Target: the bacterial [ribosomal protein bS18]-alanine N-acetyltransferase.

Target sequence: MTRVASPADLDAIMAVEQASFDTSRQWSRTSWAEEISPADHRLTLVAGEDEVAAVATFHGFDVADLDRIMVTPAARGQGLAVGLLSRGIDWARSRGCHTMMLEVRRDNDPAISLYQRFGFETISQRPNYYGGGVDALVMSVDLPATTTEENHV

Starting minibinder: MSVDWEEFYEELRENLDLDEETAEELYDFLRENFEELKEEFGDQAGLILFYLRLRLKDFVAEFIEQPVLADLIYRFFRDFFIEENQ

Structure prediction before any mutation:
């Protein structure tokens, strides 16, 4: 079940963070606490059955970005990332964002495949961004400006 | 869309516990990269902030080796920028 994160989710989000990234790449507890606090320009979503197992955070201005998406290893392959991304795109569209952007490791074939299914295309590549010869792909998807719900009901 | 860089530097020095040399390096980095990105992307604030985050992460990780600092500085700049351009 995908839902908007609340402050009560902070411990669970930190557990997903710790299961998903090595220590040198983890966001701090303070950063996550700020990220899940309410603001018009950002959205943090959590998902899972009995406990939070997946997290994504988005920022939206004229262009939206997927800042981080993570699913615990044990919960992968269950459609949690699809649900998070679908809901984040809907939010970005409702804000009037015309594009969503992200970066992803070139060697992360599962993530790239997921993004391509949502219509993301690679628009540039950053050499050796992740170190060890690992490039980043920068991907984007157009979000048509039409918001249908208020105008049609 | 613009940044008052003198005001930003004053806020950076007043609000973060950074020595003068580190603060000047971060200021120069942010100013140069923001202006380059603005020249490329115009008034597309989301794109500018997105690429600035990527560049800042590399800069801080390579030269300061404190990933938490990159996140802190980016959030500080982002909030300053948003308030100045609302």

All structures and binding effects described here were predicted by computation, and none was measured.

## Step 1: L49->D + R53->S

In binder helix 3, L49 rested on target F61, and R53 formed salt bridges with target D65, D67 and E103. The mutant's predicted binding was diminished. It had no reliable pose, and the starting design remained the parent. Adding negative charge while removing positive charge probably suited this acidic patch poorly.

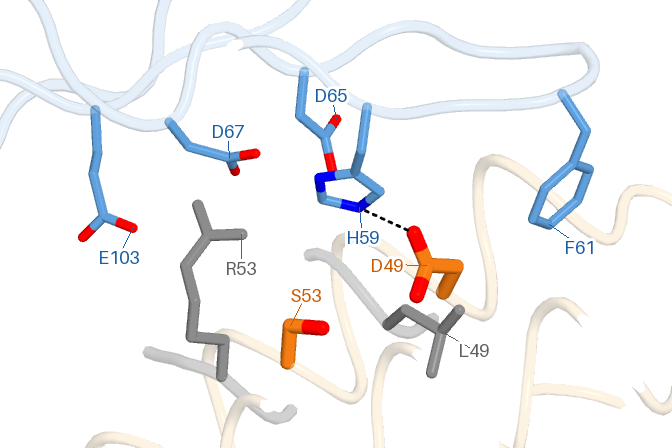
L49->D + R53->S near target F61, D65, D67 and E103, with old side chains gray, new ones orange and target residues blue. Only one of the repeated predictions is pictured each time, with dashes for its possible hydrogen bonds; the text follows the consensus of the predictions, so the two can differ.

## Step 2: F50->V + R78->Y

Binder F50 lay against target D65, M101, L102 and V138, while R78 hydrogen-bonded to target H59, near the like-charged R42. Predicted affinity flag: DOWN, sharply. No dependable pose emerged. Valine may have underfilled the ring's site, though the tyrosine could also have been responsible.

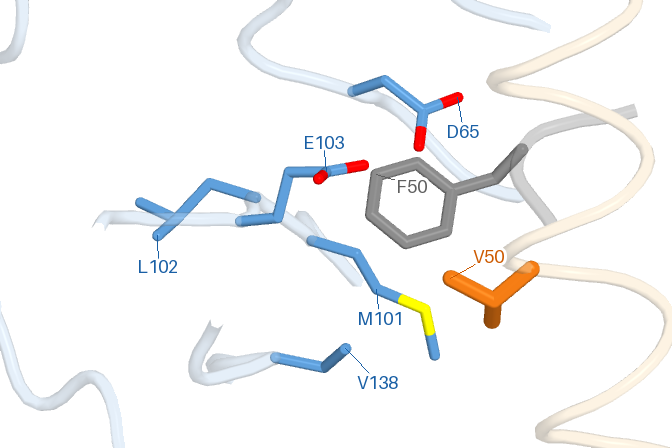
F50->V among target D65, M101, L102 and V138.

## Step 3: G46->R + D58->L

Binder G46 made a backbone hydrogen bond to target D62, and D58 paired with target R126. On these replacements, modelled binding suffered. Placement was uncertain, but arginine may have crowded a close backbone approach, and leucine offered R126 no polar partner.

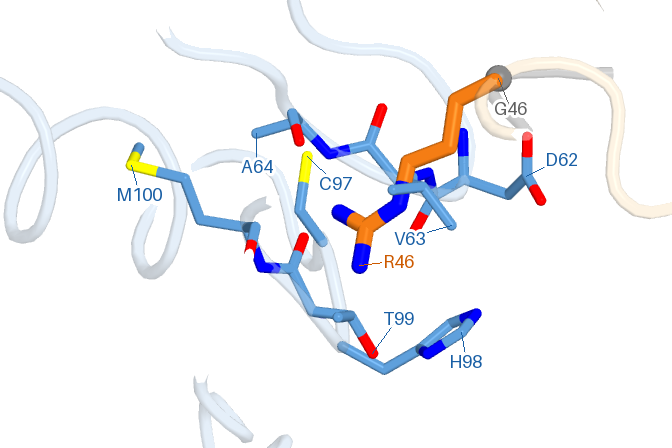
G46->R, laid onto the parent's pose, near target D62, V63 and H98.

## Step 4: L54->V + I82->E

Binder L54 touched target E103, R126 and Y129, and I82 sat on target H41 and F61. The mutant's expected binding was reduced. Its pose was unresolved. Shortening one hydrophobic side chain and charging another plausibly weakened the packing.

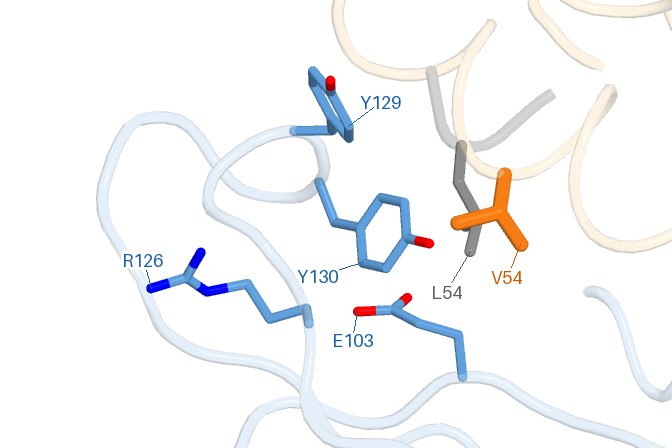
L54->V beside target E103, R126 and Y129.

## Step 5: L49->M + Y51->H + L54->A

Binder L49 contacted target F61, Y51 met target M101, and L54 met target E103, R126 and Y129. Computed affinity flag: DOWN. With no trustworthy pose, lost hydrophobic bulk at position 54 was only one possible cause.

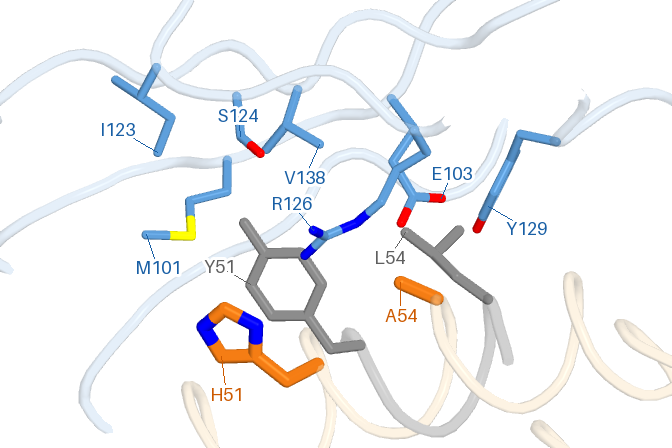
L54->A + Y51->H near target M101, R126 and Y129.

## Step 6: R53->V + I82->L

Binder R53 bridged to target D65, D67 and E103, while I82 leaned on target H41 and F61. With this pair, predicted binding suffered. The binder could not be placed reliably. Valine's poor fit in helices or leucine's different branching may have contributed.

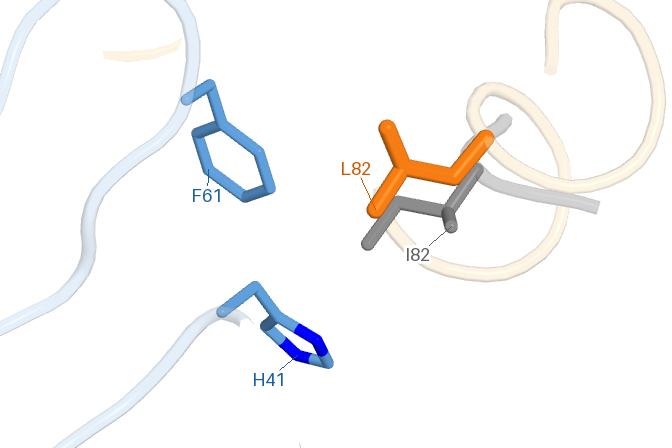
I82->L beside target H41 and F61.

## Step 7: R53->L + R75->K

Binder R53 held the same acidic cluster, and R75 hydrogen-bonded to target S31. The mutant's modelled binding was roughly preserved, and the parent was kept.

L53 had no lasting contact, but K75 lay on target W27. Binder L54 left target Y129 and gained a backbone hydrogen bond to R126, while binder V68 and D71 reached target R25 and W27, respectively. These gains may have offset the lost salt bridges.

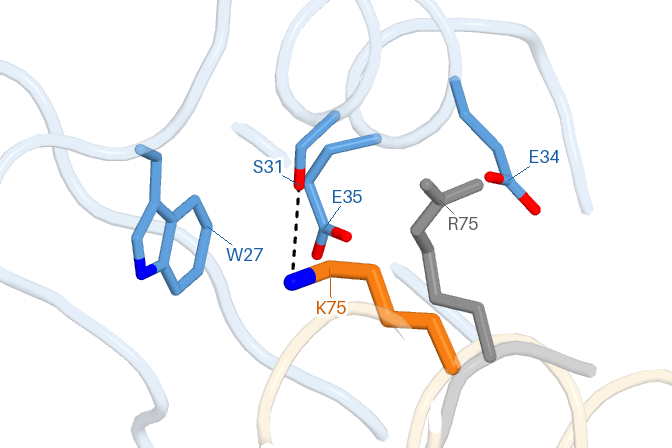
R75->K near target W27 and S31.

## Step 8: L54->N + K57->L + D71->T

Binder L54 lay against target E103, R126 and Y129, K57 grazed that tyrosine, and D71 had no regular partner. Predicted affinity flag: DOWN, by a wide margin. No clear pose resulted. Every replacement of L54 had accompanied a decline, suggesting that its hydrophobic bulk mattered, although none was tested alone.

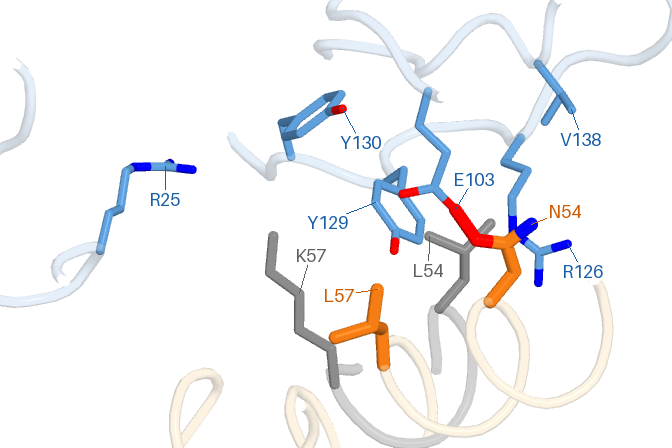
L54->N + K57->L near target E103, R126 and Y129.

## Step 9: R53->K + L72->N

Binder R53 paired with target D65, D67 and E103, whereas L72 made no consistent contact. On these replacements, predicted binding improved, and the variant became the parent.

K53 kept the salt bridges, and N72 hydrogen-bonded to target S31. Binder V68 and D71 settled on target W27, and binder D79 paired with target R42. The benefit plausibly came from engaging helix 4 more fully while retaining the positive charge.

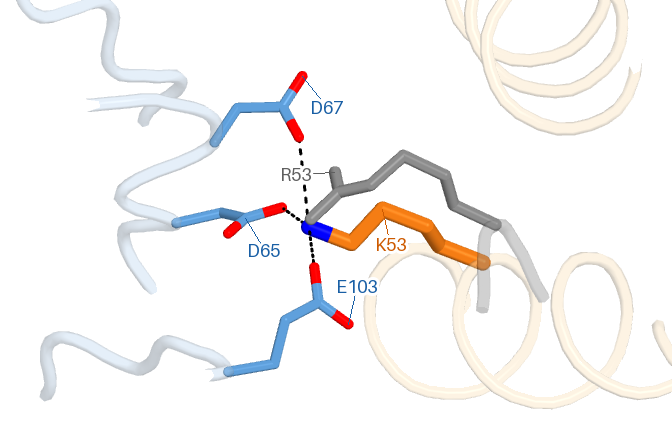
R53->K beside target D65, D67 and E103.

## Step 10: A45->Y + N72->D

Binder A45 made a backbone hydrogen bond to target D62, and N72 bonded to target S31. The mutant's computed binding was essentially preserved, so the parent stayed. Both bonds survived, presumably because one relied on the backbone and aspartate could accept the other much as asparagine could.

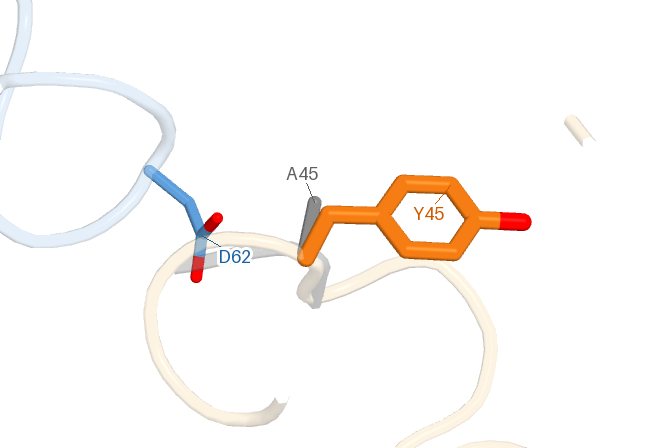
A45->Y beside target D62.

## Step 11: F50->Q + K53->R + I82->L

Binder F50 nestled among target D65, M101, L102 and V138, K53 engaged the acidic cluster, and I82 touched target H41 and F61. Expected affinity flag: DOWN, steeply. The pose was indeterminate. Since arginine had bridged that cluster before, losing the aromatic ring seemed a likelier cause, with L82 possibly contributing.

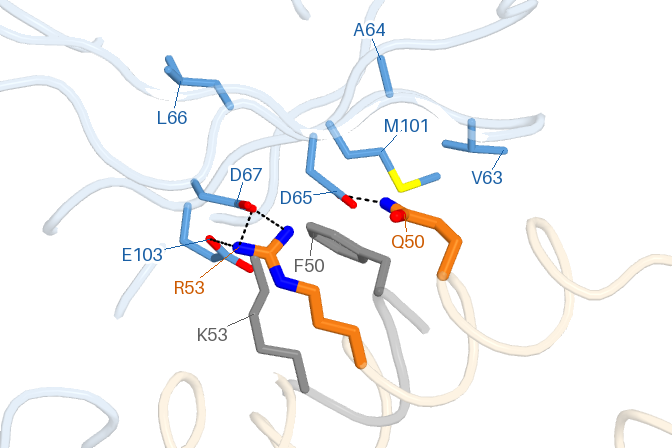
F50->Q + K53->R near target D65, D67, M101 and E103.

## Step 12: D58->Q + A61->E

Binder D58 formed a salt bridge with target R126 and touched Y129, while binder A61 lacked a stable partner. With this pair, modelled binding improved, and both were carried forward.

Q58 stayed against target Y129 and hydrogen-bonded to R126 and the backbone of P127. Binder E61 met target G131. The longer side chains probably reached this target loop better, though their contributions were not separated.

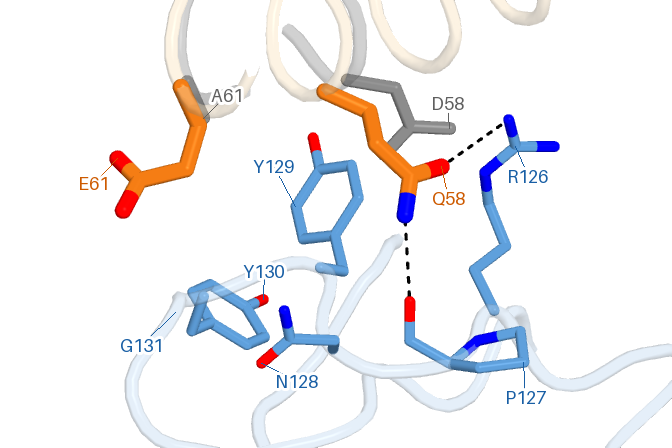
D58->Q + A61->E along target R126, P127, Y129 and G131.

## Step 13: L49->Q + Q58->N

Binder L49 rested on target F61, and Q58 engaged target R126, P127 and Y129. The mutant's predicted binding was greatly diminished.

Q49 only brushed F61, and N58 retained just Y129. Binder A45 also lost its bond to target D62, and K53 its bridge to target E103. Asparagine was probably too short for glutamine's hydrogen bonds, and Q49 a poor partner for an aromatic ring.

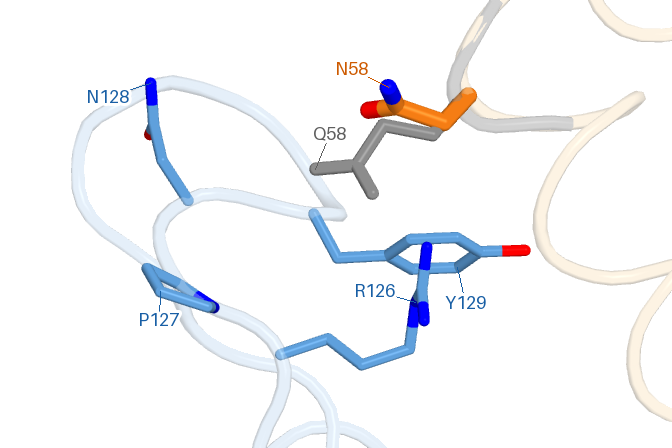
Q58->N near target R126, P127 and Y129.

## Step 14: L16->F + F63->N + I82->V

Binder L16 and F63 had no persistent target contacts, and I82 sat on target H41 and F61. Predicted affinity flag: UP. The variant became the parent.

V82 kept both partners, F16 and N63 gained none, and binder L69 now touched target R25. The contacts did not clearly explain the gain, which may have involved a shift within the binder.

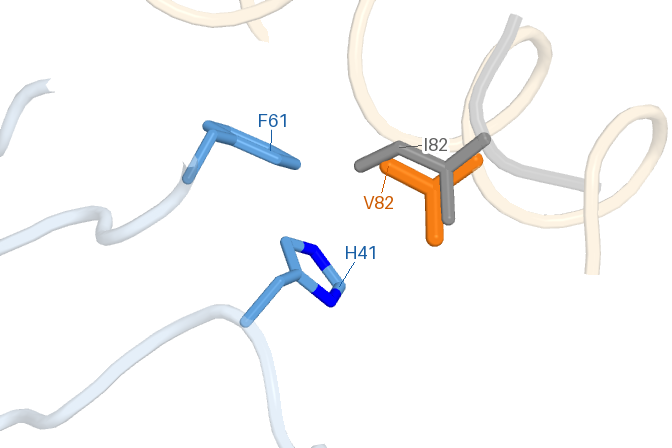
I82->V beside target H41 and F61.

## Step 15: N15->K + Y74->M

Binder N15 had no regular partner, and Y74 skimmed target H59 and D65. On these replacements, expected binding was largely unaffected, and neither was kept.

K15 formed a salt bridge with target E34, while M74 made no lasting contact. Some packing was gained elsewhere, but binder D71 approached the like-charged target D67, and binder R78 lost its bridge to target E35. Gains and losses apparently cancelled.

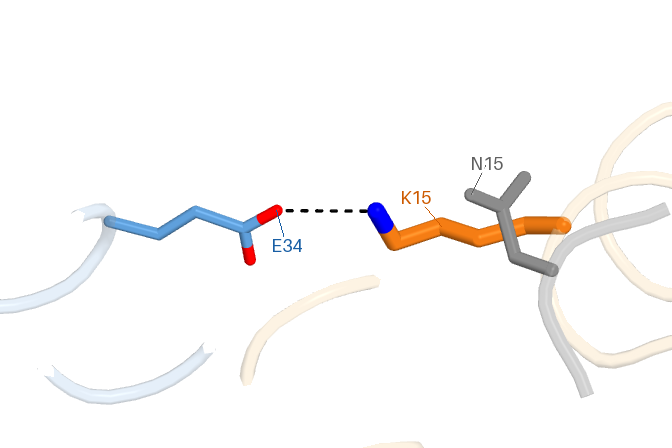
N15->K near target E34.

## Step 16: F50->Y + R78->E

Binder F50 contacted target D65, M101, L102 and V138. Binder R78 paired with target E35 and bonded to H59, close to R42. The mutant's computed binding was severely diminished.

Y50 hydrogen-bonded to target E103 but left L102, and E78 kept target H59 but lost E35, which binder R75 picked up. Binder A45 lost its backbone bond, and L69 its packing. A hydroxyl in a largely hydrophobic site, or an acid near E35, may have outweighed the new bonds.

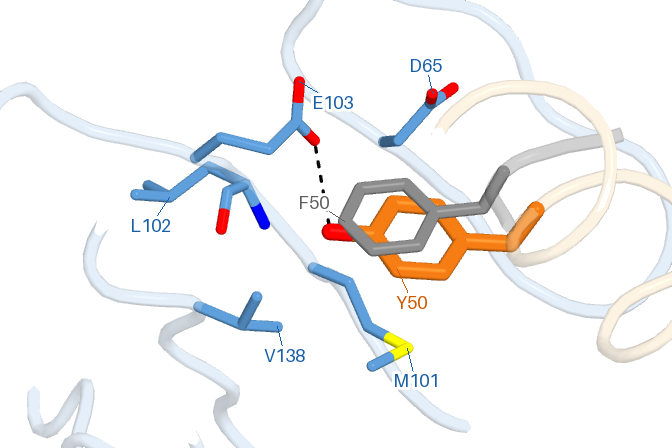
F50->Y among target M101, L102, E103 and V138.

## Step 17: L47->P + Q66->E + I73->V

Binder L47 touched target V63, whereas Q66 and I73 had no stable partners. Modelled affinity flag: DOWN.

P47 still met V63, and E66 and V73 stayed unengaged. Binder P67 and V68 took over target R25 and W27 from L69, and binder D71 lost its bridge to target R68. Proline may have disturbed helix 3, or the other replacements may have shifted the loop before helix 4.

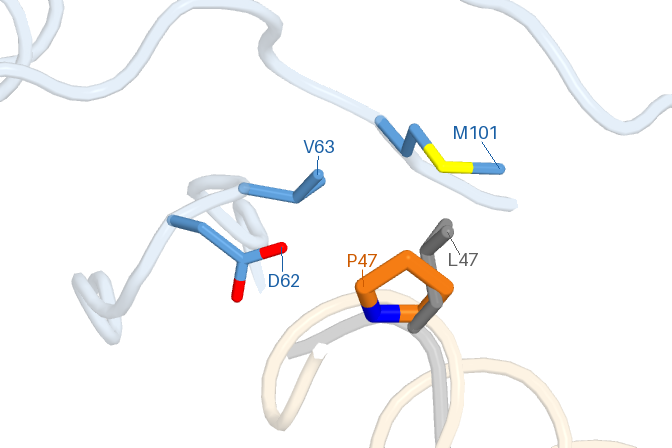
L47->P near target D62, V63 and M101.

## Step 18: Q44->M + K53->R + V82->N

Binder Q44 grazed target D62, K53 bridged the acidic cluster, and V82 lay on target H41 and F61. With these replacements, predicted binding suffered.

M44 still only grazed D62. R53 kept the bridges and added a hydrogen bond to the backbone of target L66, while N82 kept its packing and bonded to H41. These contacts did not explain the decline, though burying a polar amide against F61 may have been costly.

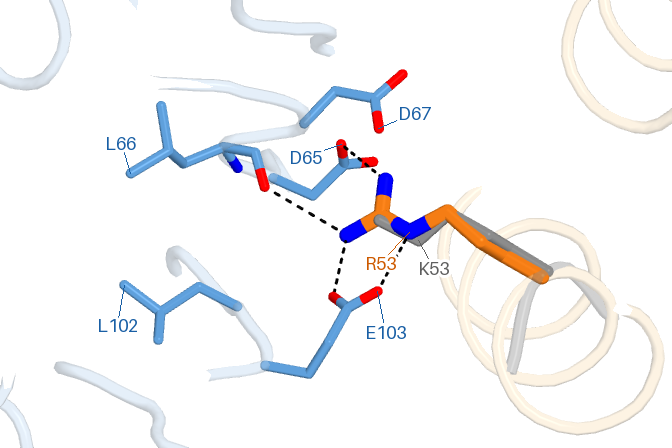
K53->R beside target D65, L66, D67 and E103.

## What the predictions favored

The best design came from step 14 and carried L16->F + R53->K + D58->Q + A61->E + F63->N + L72->N + I82->V. Its interface was modelled with confidence, and its predicted binding was far better than the start's.

Final sequence: MSVDWEEFYEELRENFDLDEETAEELYDFLRENFEELKEEFGDQAGLILFYLKLRLKQFVEENIEQPVLADNIYRFFRDFFVEENQ

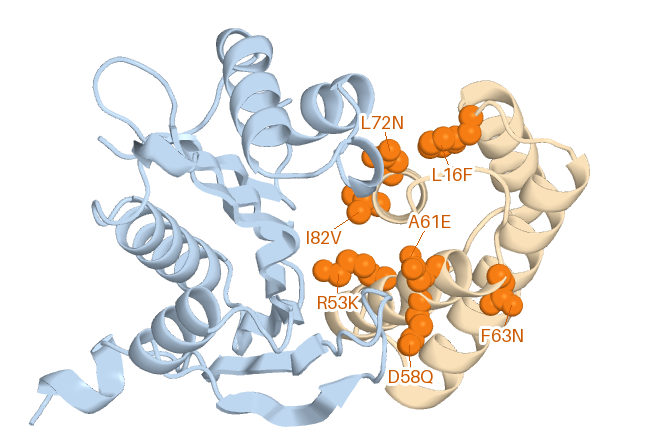
The final complex, with the target pale blue, the binder pale orange and side chains that differ from the start as orange spheres.

Because replacements always came in groups, preferences at single positions remained inferences. In binder helix 3, the predictions favored hydrophobic packing: L49 on target F61, F50 against target M101, L102 and V138, and L54 by target R126 and Y129. Around these, they favored lysine at 53 facing target D65, D67 and E103, glutamine at 58 reaching target R126 and P127, and backbone bonds from binder 45 and 46 to target D62.

In helix 4, they favored a hydrogen-bonding side chain at 72 for target S31, arginine at 78 for target E35 and H59, and a compact hydrophobic residue at 82 for target H41 and F61. Binder L69, D71 and R75 surrounded target W27.

The changes to avoid, by these predictions, were smaller or more polar side chains at binder 49, 50 and 54, bulk at 46, proline at 47, loss of arginine at 78, and polarity at 82. An added hydrogen bond or salt bridge did not by itself ensure better predicted binding.